Designing a nanobody against a DUF2087 domain-containing protein

The target is a DUF2087 domain-containing protein from Actinomycetota.

Target sequence: MSTKDLQVSDVLGRFLVNGRLVSMPAKHARRRIVLDHIAGSFEPGVRYPEAQVNEILRAFHDDYAALRRYLIDGEFLSREDGVYWRSGGTVV

Starting nanobody, numbered sequentially like the target: QVQLQESGGGLVQAGGSLRLSCAASGSTGSIINMGWYRQAPGKQREFVAISINGRTVYAGSVKGRFTISRDNAKNTVYLQMNSLEPEDTAVYYCNVRSLFVYYWGQGTQVTVSA

Folding the sequences together gives this model.
Amino acid sequence: MSTKDLQVSDVLGRFLVNGRLVSMPAKHARRRIVLDHIAGSFEPGVRYPEAQVNEILRAFHDDYAALRRYLIDGEFLSREDGVYWRSGGTVV
Amino acid sequence: QVQLQESGGGLVQAGGSLRLSCAASGSTGSIINMGWYRQAPGKQREFVAISINGRTVYAGSVKGRFTISRDNAKNTVYLQMNSLEPEDTAVYYCNVRSLFVYYWGQGTQVTVSA
Repeated sequence: MSTKDLQVSDVLGRFLVNGRLVSMPAKHARRRIVLDHIAGSFEPGVRYPEAQVNEILRAFHDDYAALRRYLIDGEFLSREDGVYWRSGGTVV
Repeated sequence: QVQLQESGGGLVQAGGSLRLSCAASGSTGSIINMGWYRQAPGKQREFVAISINGRTVYAGSVKGRFTISRDNAKNTVYLQMNSLEPEDTAVYYCNVRSLFVYYWGQGTQVTVSA
């Protein structure tokens, strides 16, 4: 496990409880780690209608519309005509 | 590494049922979510169902007919498929995510005849 992986684990442990987001990090770098983690629930090459995006994001927080906006603004997801796809974040 | 073993596919008449299984083995201690995707010939791979953070999410086309379940002790995810329709014909892929790595099964064919 790399130093970056340990940092990711530390941030996620602070901001998620039982996989759910309890607070959004104020610092940009930490926030990107959280958003990258959430974006990992979306498979590259798959198209998701907005309703599916909302239900997946609800697994992380009840304010899924806020999460969706963060993911779009952070360029983890892209959208066109109500259809979303994974366009950023870590892929391994 | 994680190895996935999918089973349960096959040929079934419309209206019938199948149960898919996907067992994960190897370094399974950090599995976060497990799910199912499918791909029909000439189409993009599409989301079917996911079990994540104690919740289940389904594609609209399968909601009410398919049920995902997970046995964490066996590191196995299931997809119970009821009221099957010809449009459900596809290769079904198990997907497993750990914190840093994504794993895919080899796929299992499901064919629904009229």

All structures and binding outcomes here come from computation, not from measurement.

The first trial, I52V+R55N+Y58R, is predicted to diminish binding sharply. All three replacements fall in the nanobody's CDR2 loop. In the starting design, our baseline, I52 rests against the target's A59 and F60, R55 lies along target R58 and A59, and Y58 grazes target Q52. The variant has no reliable pose. A smaller valine might underfill the hydrophobic contact, but the other replacements could matter as much.

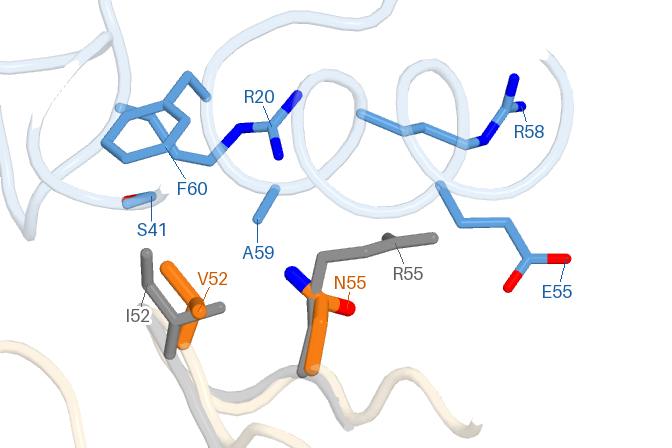
R55N and I52V near target R20, R58, A59 and F60, with old side chains in gray, new ones in orange and target residues in blue. The close-ups each come from a single predicted structure, whose polar contacts are dashed; a bond that most other predictions lack is treated as absent in the text.

With V101G, predicted binding is essentially unchanged, and the baseline stays. This CDR3 position only brushes the target's V92, as either valine or glycine. The neighboring F100 loses contact with target D5 and V8 at no apparent cost, which suggests that this contact is dispensable here.

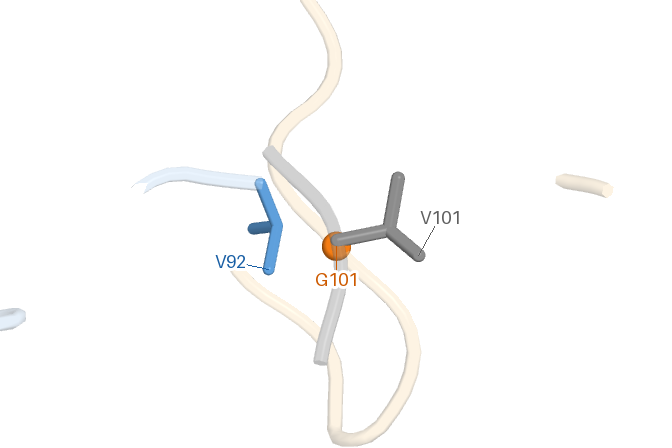
V101G beside target V92.

R97S+Y102H, also in CDR3, is predicted to diminish binding greatly. The nanobody's R97 hydrogen bonds to the side chain and backbone of target H37 and leans on G40, while its Y102 bonds to the G40 backbone and touches V92. With both shortened, no convincing complex emerges. The pair may anchor CDR3 to this target helix, though their shares cannot be separated.

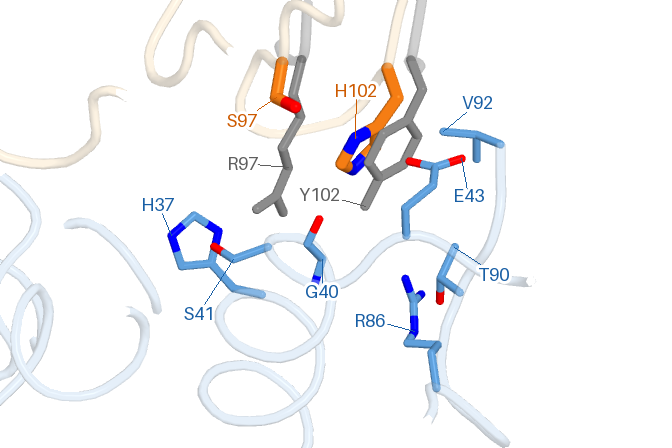
Y102H and R97S near target H37, G40, S41, E43 and V92.

A large drop in predicted binding follows I52Y+R55V. Tyrosine puts a bulky ring where isoleucine met the target's A59 and F60, and valine lacks the reach of the arginine that lay along target R58. Crowding or lost contact could be responsible, but the pose is too uncertain to say.

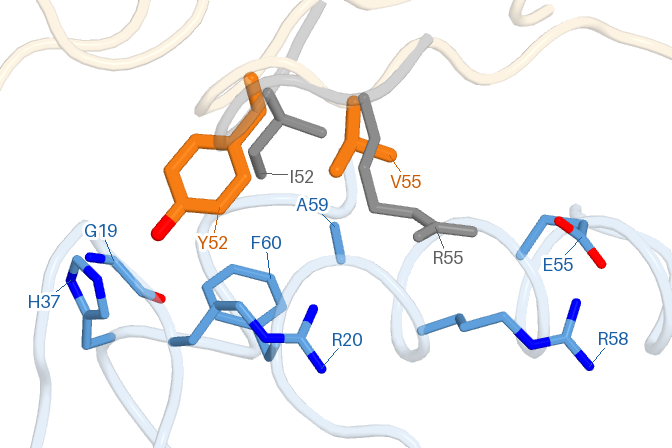
I52Y and R55V, laid onto the baseline pose, near target R20, R58, A59 and F60.

N33Q+L99V+V101G is predicted to boost binding and becomes the baseline. In CDR1, N33 scarcely reached the target's S41, whereas glutamine, one carbon longer, sits against it and forms a hydrogen bond. The nanobody's I50 also settles against target I56. In CDR3, positions 99 and 101 give up their faint contacts, and F100 again leaves target D5 and V8. The new hydrogen bond is a plausible source of the gain, although N33Q is not tested alone.

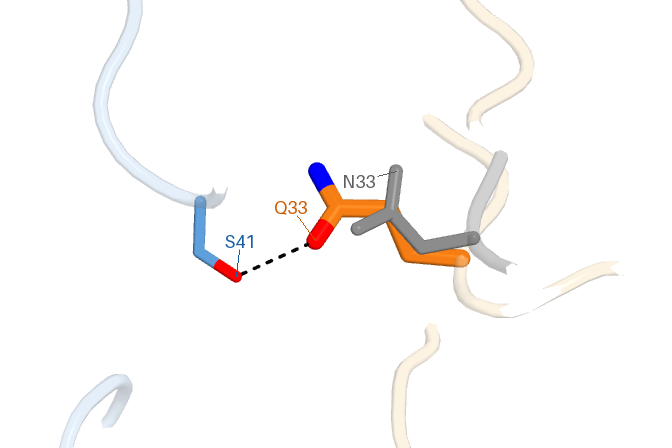
N33Q beside target S41.

Y58F+Y102M is predicted to diminish binding. Nanobody position 58 skims the target's Q52 with or without its hydroxyl. Methionine at 102 loses tyrosine's hydrogen bond to the target's G40 backbone and keeps only light contact with G40 and V92. A new bond from the nanobody's Y37 to target Y48 apparently fails to compensate, and either replacement could carry the cost.

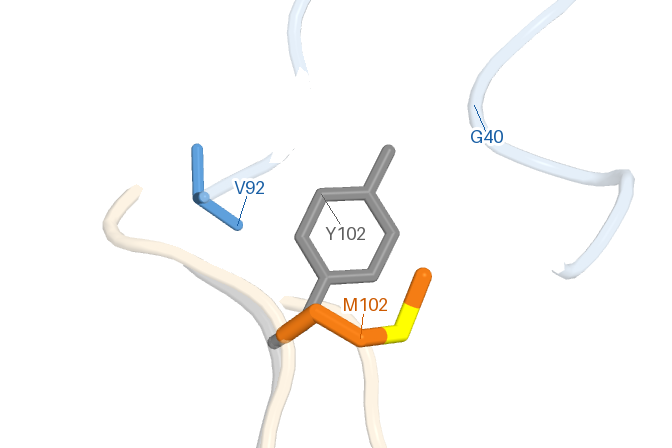
Y102M near target G40 and V92.

Y102I leaves predicted binding about where it was, so the baseline keeps its tyrosine. Isoleucine also gives up the bond to target G40, but it still nestles against V92. That hydrogen bond therefore seems optional, and its loss is unlikely to explain the previous trial on its own.

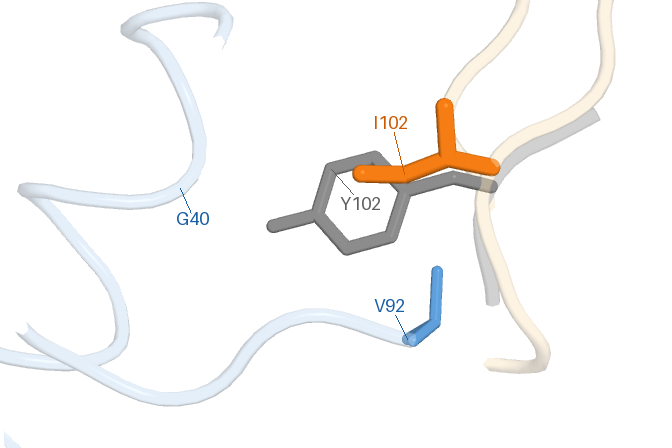
Y102I near target G40 and V92.

I52D is predicted to diminish binding severely. This single replacement puts a charged carboxylate where the nanobody met the target's nonpolar A59 and F60, and no dependable pose remains. Burying a charge without a partner is costly, so the likely lesson is that this patch needs a hydrophobic side chain.

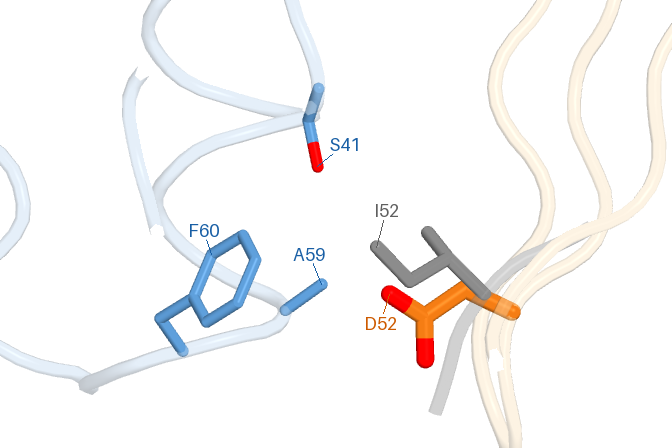
I52D, laid onto the baseline pose, near target S41, A59 and F60.

For I52A+N53L+R97Q, predicted binding falls steeply. Alanine removes most of the side chain facing target A59 and F60. Leucine cannot make N53's hydrogen bonds to the backbone of target G19 and A59, and glutamine is shorter than the R97 that now bonds to target H37 and S41. The variant cannot be placed reliably, and the loss cannot be assigned to one replacement.

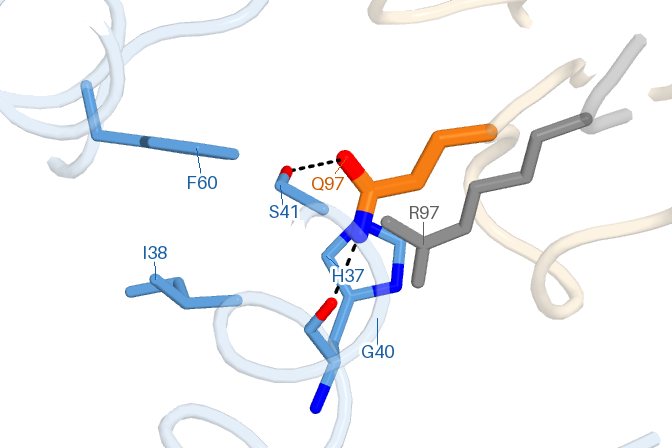
R97Q near target H37, G40, S41 and F60.

N53L+Y58N+R97Q is also predicted to diminish binding heavily. This time there is a pose to inspect. The nanobody's L53 touches target G19, A59 and F60 but makes no hydrogen bonds, Q97 barely reaches H37 and S41, and N58 stays at the fringe of Q52. Its R55 also loses a bond to the target's R58 backbone. Even with I52 intact, the added nonpolar contact seems a poor trade for these polar ones.

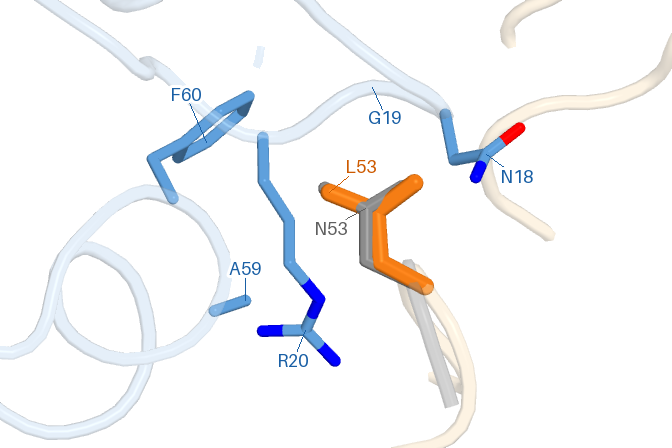
N53L near target N18, G19, R20, A59 and F60.

S98K is predicted to boost binding, and it joins the baseline. Neither serine nor lysine makes lasting contact with the target from this CDR3 position. Elsewhere, the nanobody's F100 returns to target D5 and V8, while its R55 lets go of the target's R58 backbone. Lysine may influence the loop's shape or the overall charge balance, but the contacts do not settle why it helps.

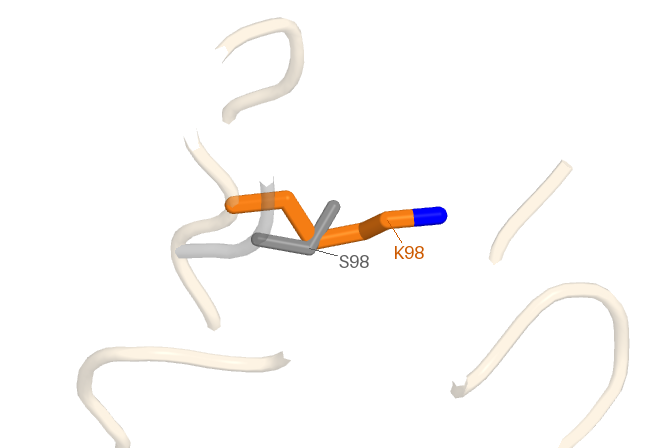
S98K, with no target residue close enough to be drawn.

With R97N+F100P, the prediction is for greatly diminished binding. Asparagine is too short to keep R97's hydrogen bonds to target H37 and S41. Proline removes the ring that lay on target D5 and V8, and it also restricts the CDR3 backbone. New contacts, including a bond from the nanobody's W104 to target E43, do not rescue the design.

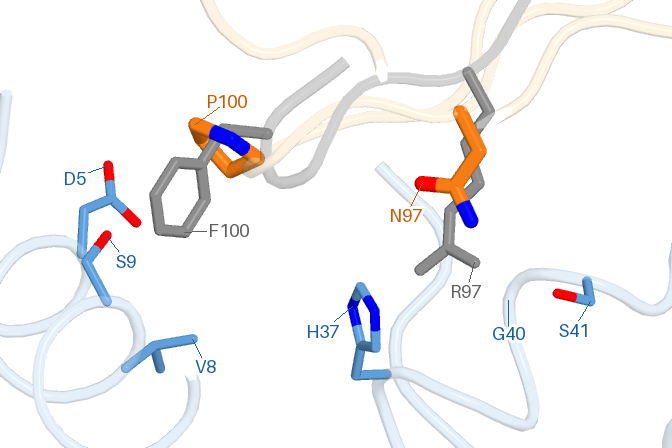
R97N and F100P near target D5, V8, H37, G40 and S41.

I32L+I52S+R97M is predicted to diminish binding by a wide margin. The nanobody's I32 only grazed target H37, so the swap to leucine looks mild. Serine, however, offers a small polar group to target A59 and F60, and methionine cannot reproduce arginine's bonds to H37 and S41. Either is a plausible cause, with no trustworthy pose to decide between them.

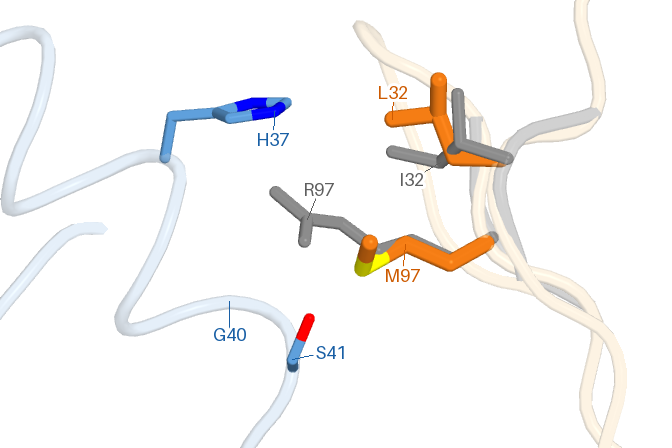
R97M and I32L, laid onto the baseline pose, near target H37, G40 and S41.

Predicted binding drops sharply with I50P+R55K, and the complex becomes uncertain. The nanobody's I50 lay against target I56, and its R55 against target R58 and A59. Lysine preserves the charge and much of the length. Proline is the more drastic change and could distort the start of CDR2, though this trial does not isolate it.

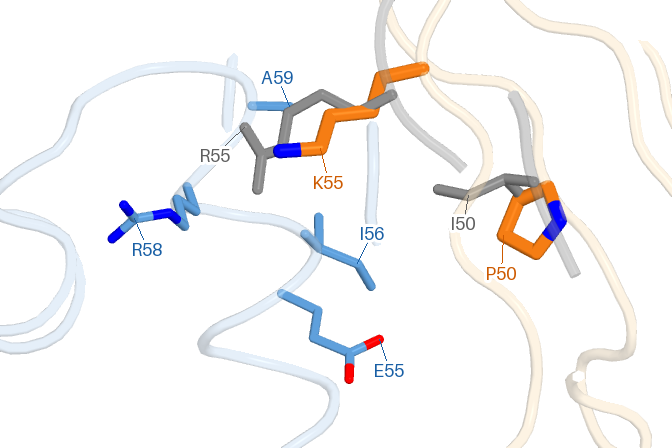
R55K and I50P near target E55, I56, R58 and A59.

Y102D is predicted to diminish binding markedly. In the current baseline, the nanobody's Y102 hydrogen bonds to the target's E43 and lies against E43 and V92. Aspartate loses those contacts and brings its own negative charge close to the glutamate. Since isoleucine was tolerated here earlier, repulsion is a likelier explanation than the absence of tyrosine.

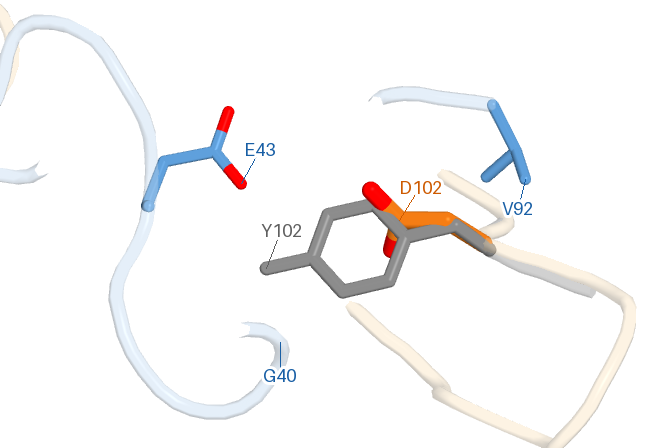
Y102D near target G40, E43 and V92.

N53V+R97H brings another large predicted loss of binding. Valine has no side-chain group to bond with the backbone of target G19 and A59, and histidine lacks arginine's reach toward H37 and S41. No reliable pose is found. As in the other trials that change both nanobody positions, their effects remain entangled.

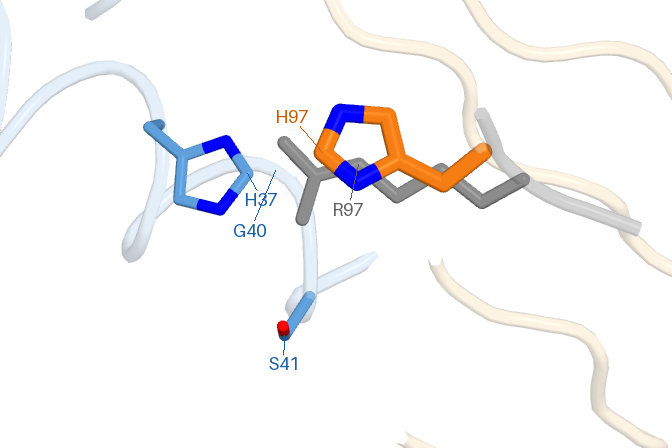
R97H near target H37, G40 and S41.

I32W+T56P is predicted to boost binding and is carried forward as the baseline. Where I32 hardly met target H37, the broad tryptophan ring in CDR1 spans H37, G40 and F60. Position 56 makes no steady target contact before or after, though proline may stiffen CDR2. The extra packing is an appealing explanation, but neither replacement is tested alone.

The surrounding contacts shift too. The nanobody's R55 bonds to the target's N18 backbone and lies on R20, and the backbone of nanobody G60 bonds to target Q52. Meanwhile, nanobody I50 leaves target I56 and N53 loses its hydrogen bonds, so those contacts appear unnecessary in this arrangement.

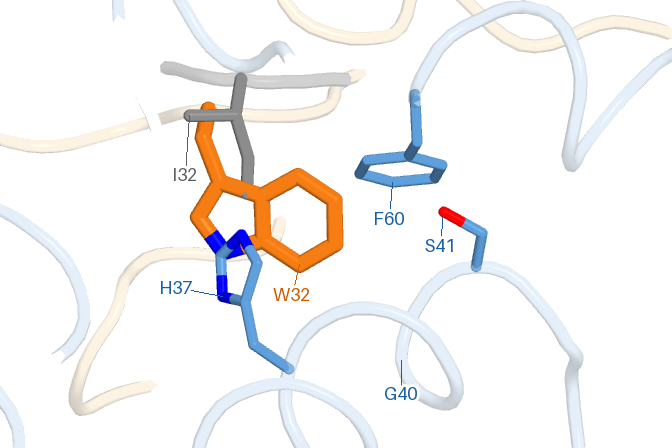
I32W near target H37, G40, S41 and F60.

Y102L makes little difference to predicted binding and is not kept. Leucine gives up the hydrogen bond to target E43 and the contact with V92, while the nanobody's I50 regains target I56. As with isoleucine, an uncharged aliphatic side chain seems acceptable beside the glutamate.

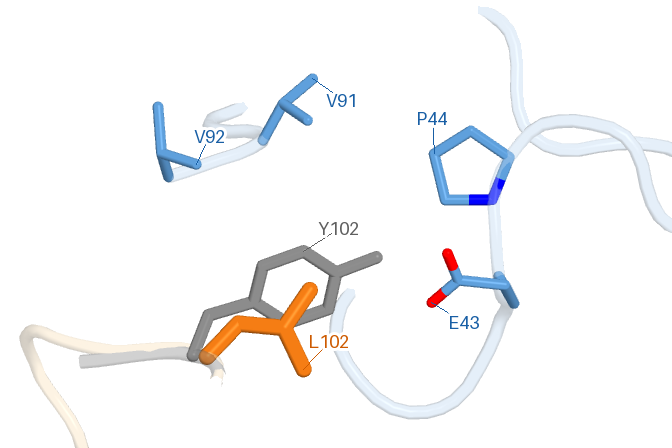
Y102L near target E43, P44, V91 and V92.

R97S is predicted to leave binding roughly unchanged, so the baseline stands. By now the nanobody's R97 bonds to the target's G40 backbone and forms a salt bridge with E43, while sitting near the like-charged R86. Serine barely contacts G40, but the nanobody's Q33 picks up a bond to that backbone, and its G60 loses the bond to target Q52.

Every earlier variant that changed R97 fared much worse, but each carried other replacements. Those may have done the damage, or the interface with W32 may depend less on arginine. Relief from R86 could also offset the lost salt bridge.

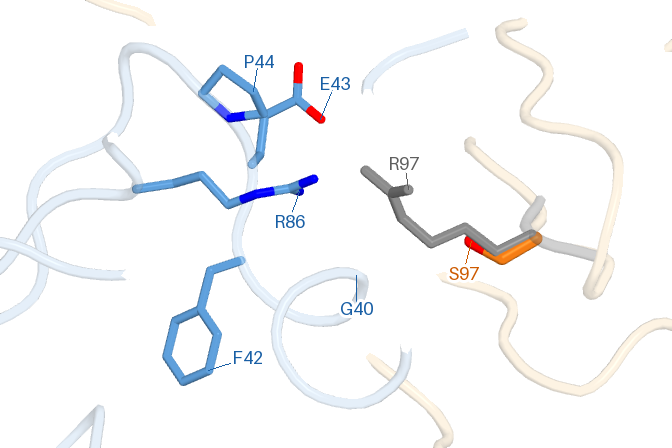
R97S near target G40, F42, E43, P44 and R86.

The best design overall is I32W+N33Q+T56P+S98K+L99V+V101G. It is predicted to bind far better than the starting nanobody, and its interface is modelled with confidence.

Final nanobody: QVQLQESGGGLVQAGGSLRLSCAASGSTGSIWQMGWYRQAPGKQREFVAISINGRPVYAGSVKGRFTISRDNAKNTVYLQMNSLEPEDTAVYYCNVRKVFGYYWGQGTQVTVSA

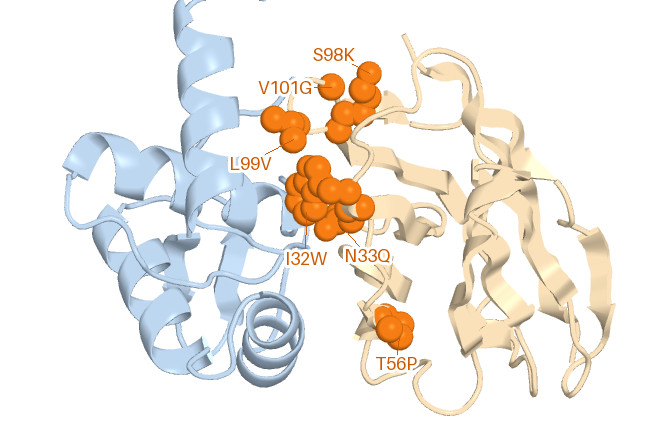
The whole final complex, with the target in pale blue, the nanobody in pale orange and side chains that differ from the start as orange spheres.

The predictions favor a binder that covers the target's A59 and F60 with a medium-sized hydrophobic side chain, as I52 does. Next to it, they favor a large aromatic at nanobody position 32, spanning target H37, G40 and F60, and a glutamine at 33 that can reach S41. Both arrived alongside other replacements, so their individual value is inferred. Lysine at 98 is favored on its own, without any steady target contact.

Around this center, the nanobody's framework residues Y37, F47 and W104 meet target E43, V46, Y48 and Q52, and its V57 rests on target E55 and I56. None was varied, so their contribution is untested. N53 and R55 face the target's loop from N18 to R20 and are sensible to retain, although neither was changed alone. In CDR3, V99 and F100 reach target L12, D5 and V8, but these contacts come and go. Position 102 accepts tyrosine, isoleucine or leucine, and the final design tolerates serine in place of R97.

The clearest thing to avoid is an acidic side chain at nanobody position 52, against the nonpolar patch, or at 102, beside target E43. The predictions also argue for caution with any other change to I52, with proline at 50 or 100, and with replacing N53 and R97 together.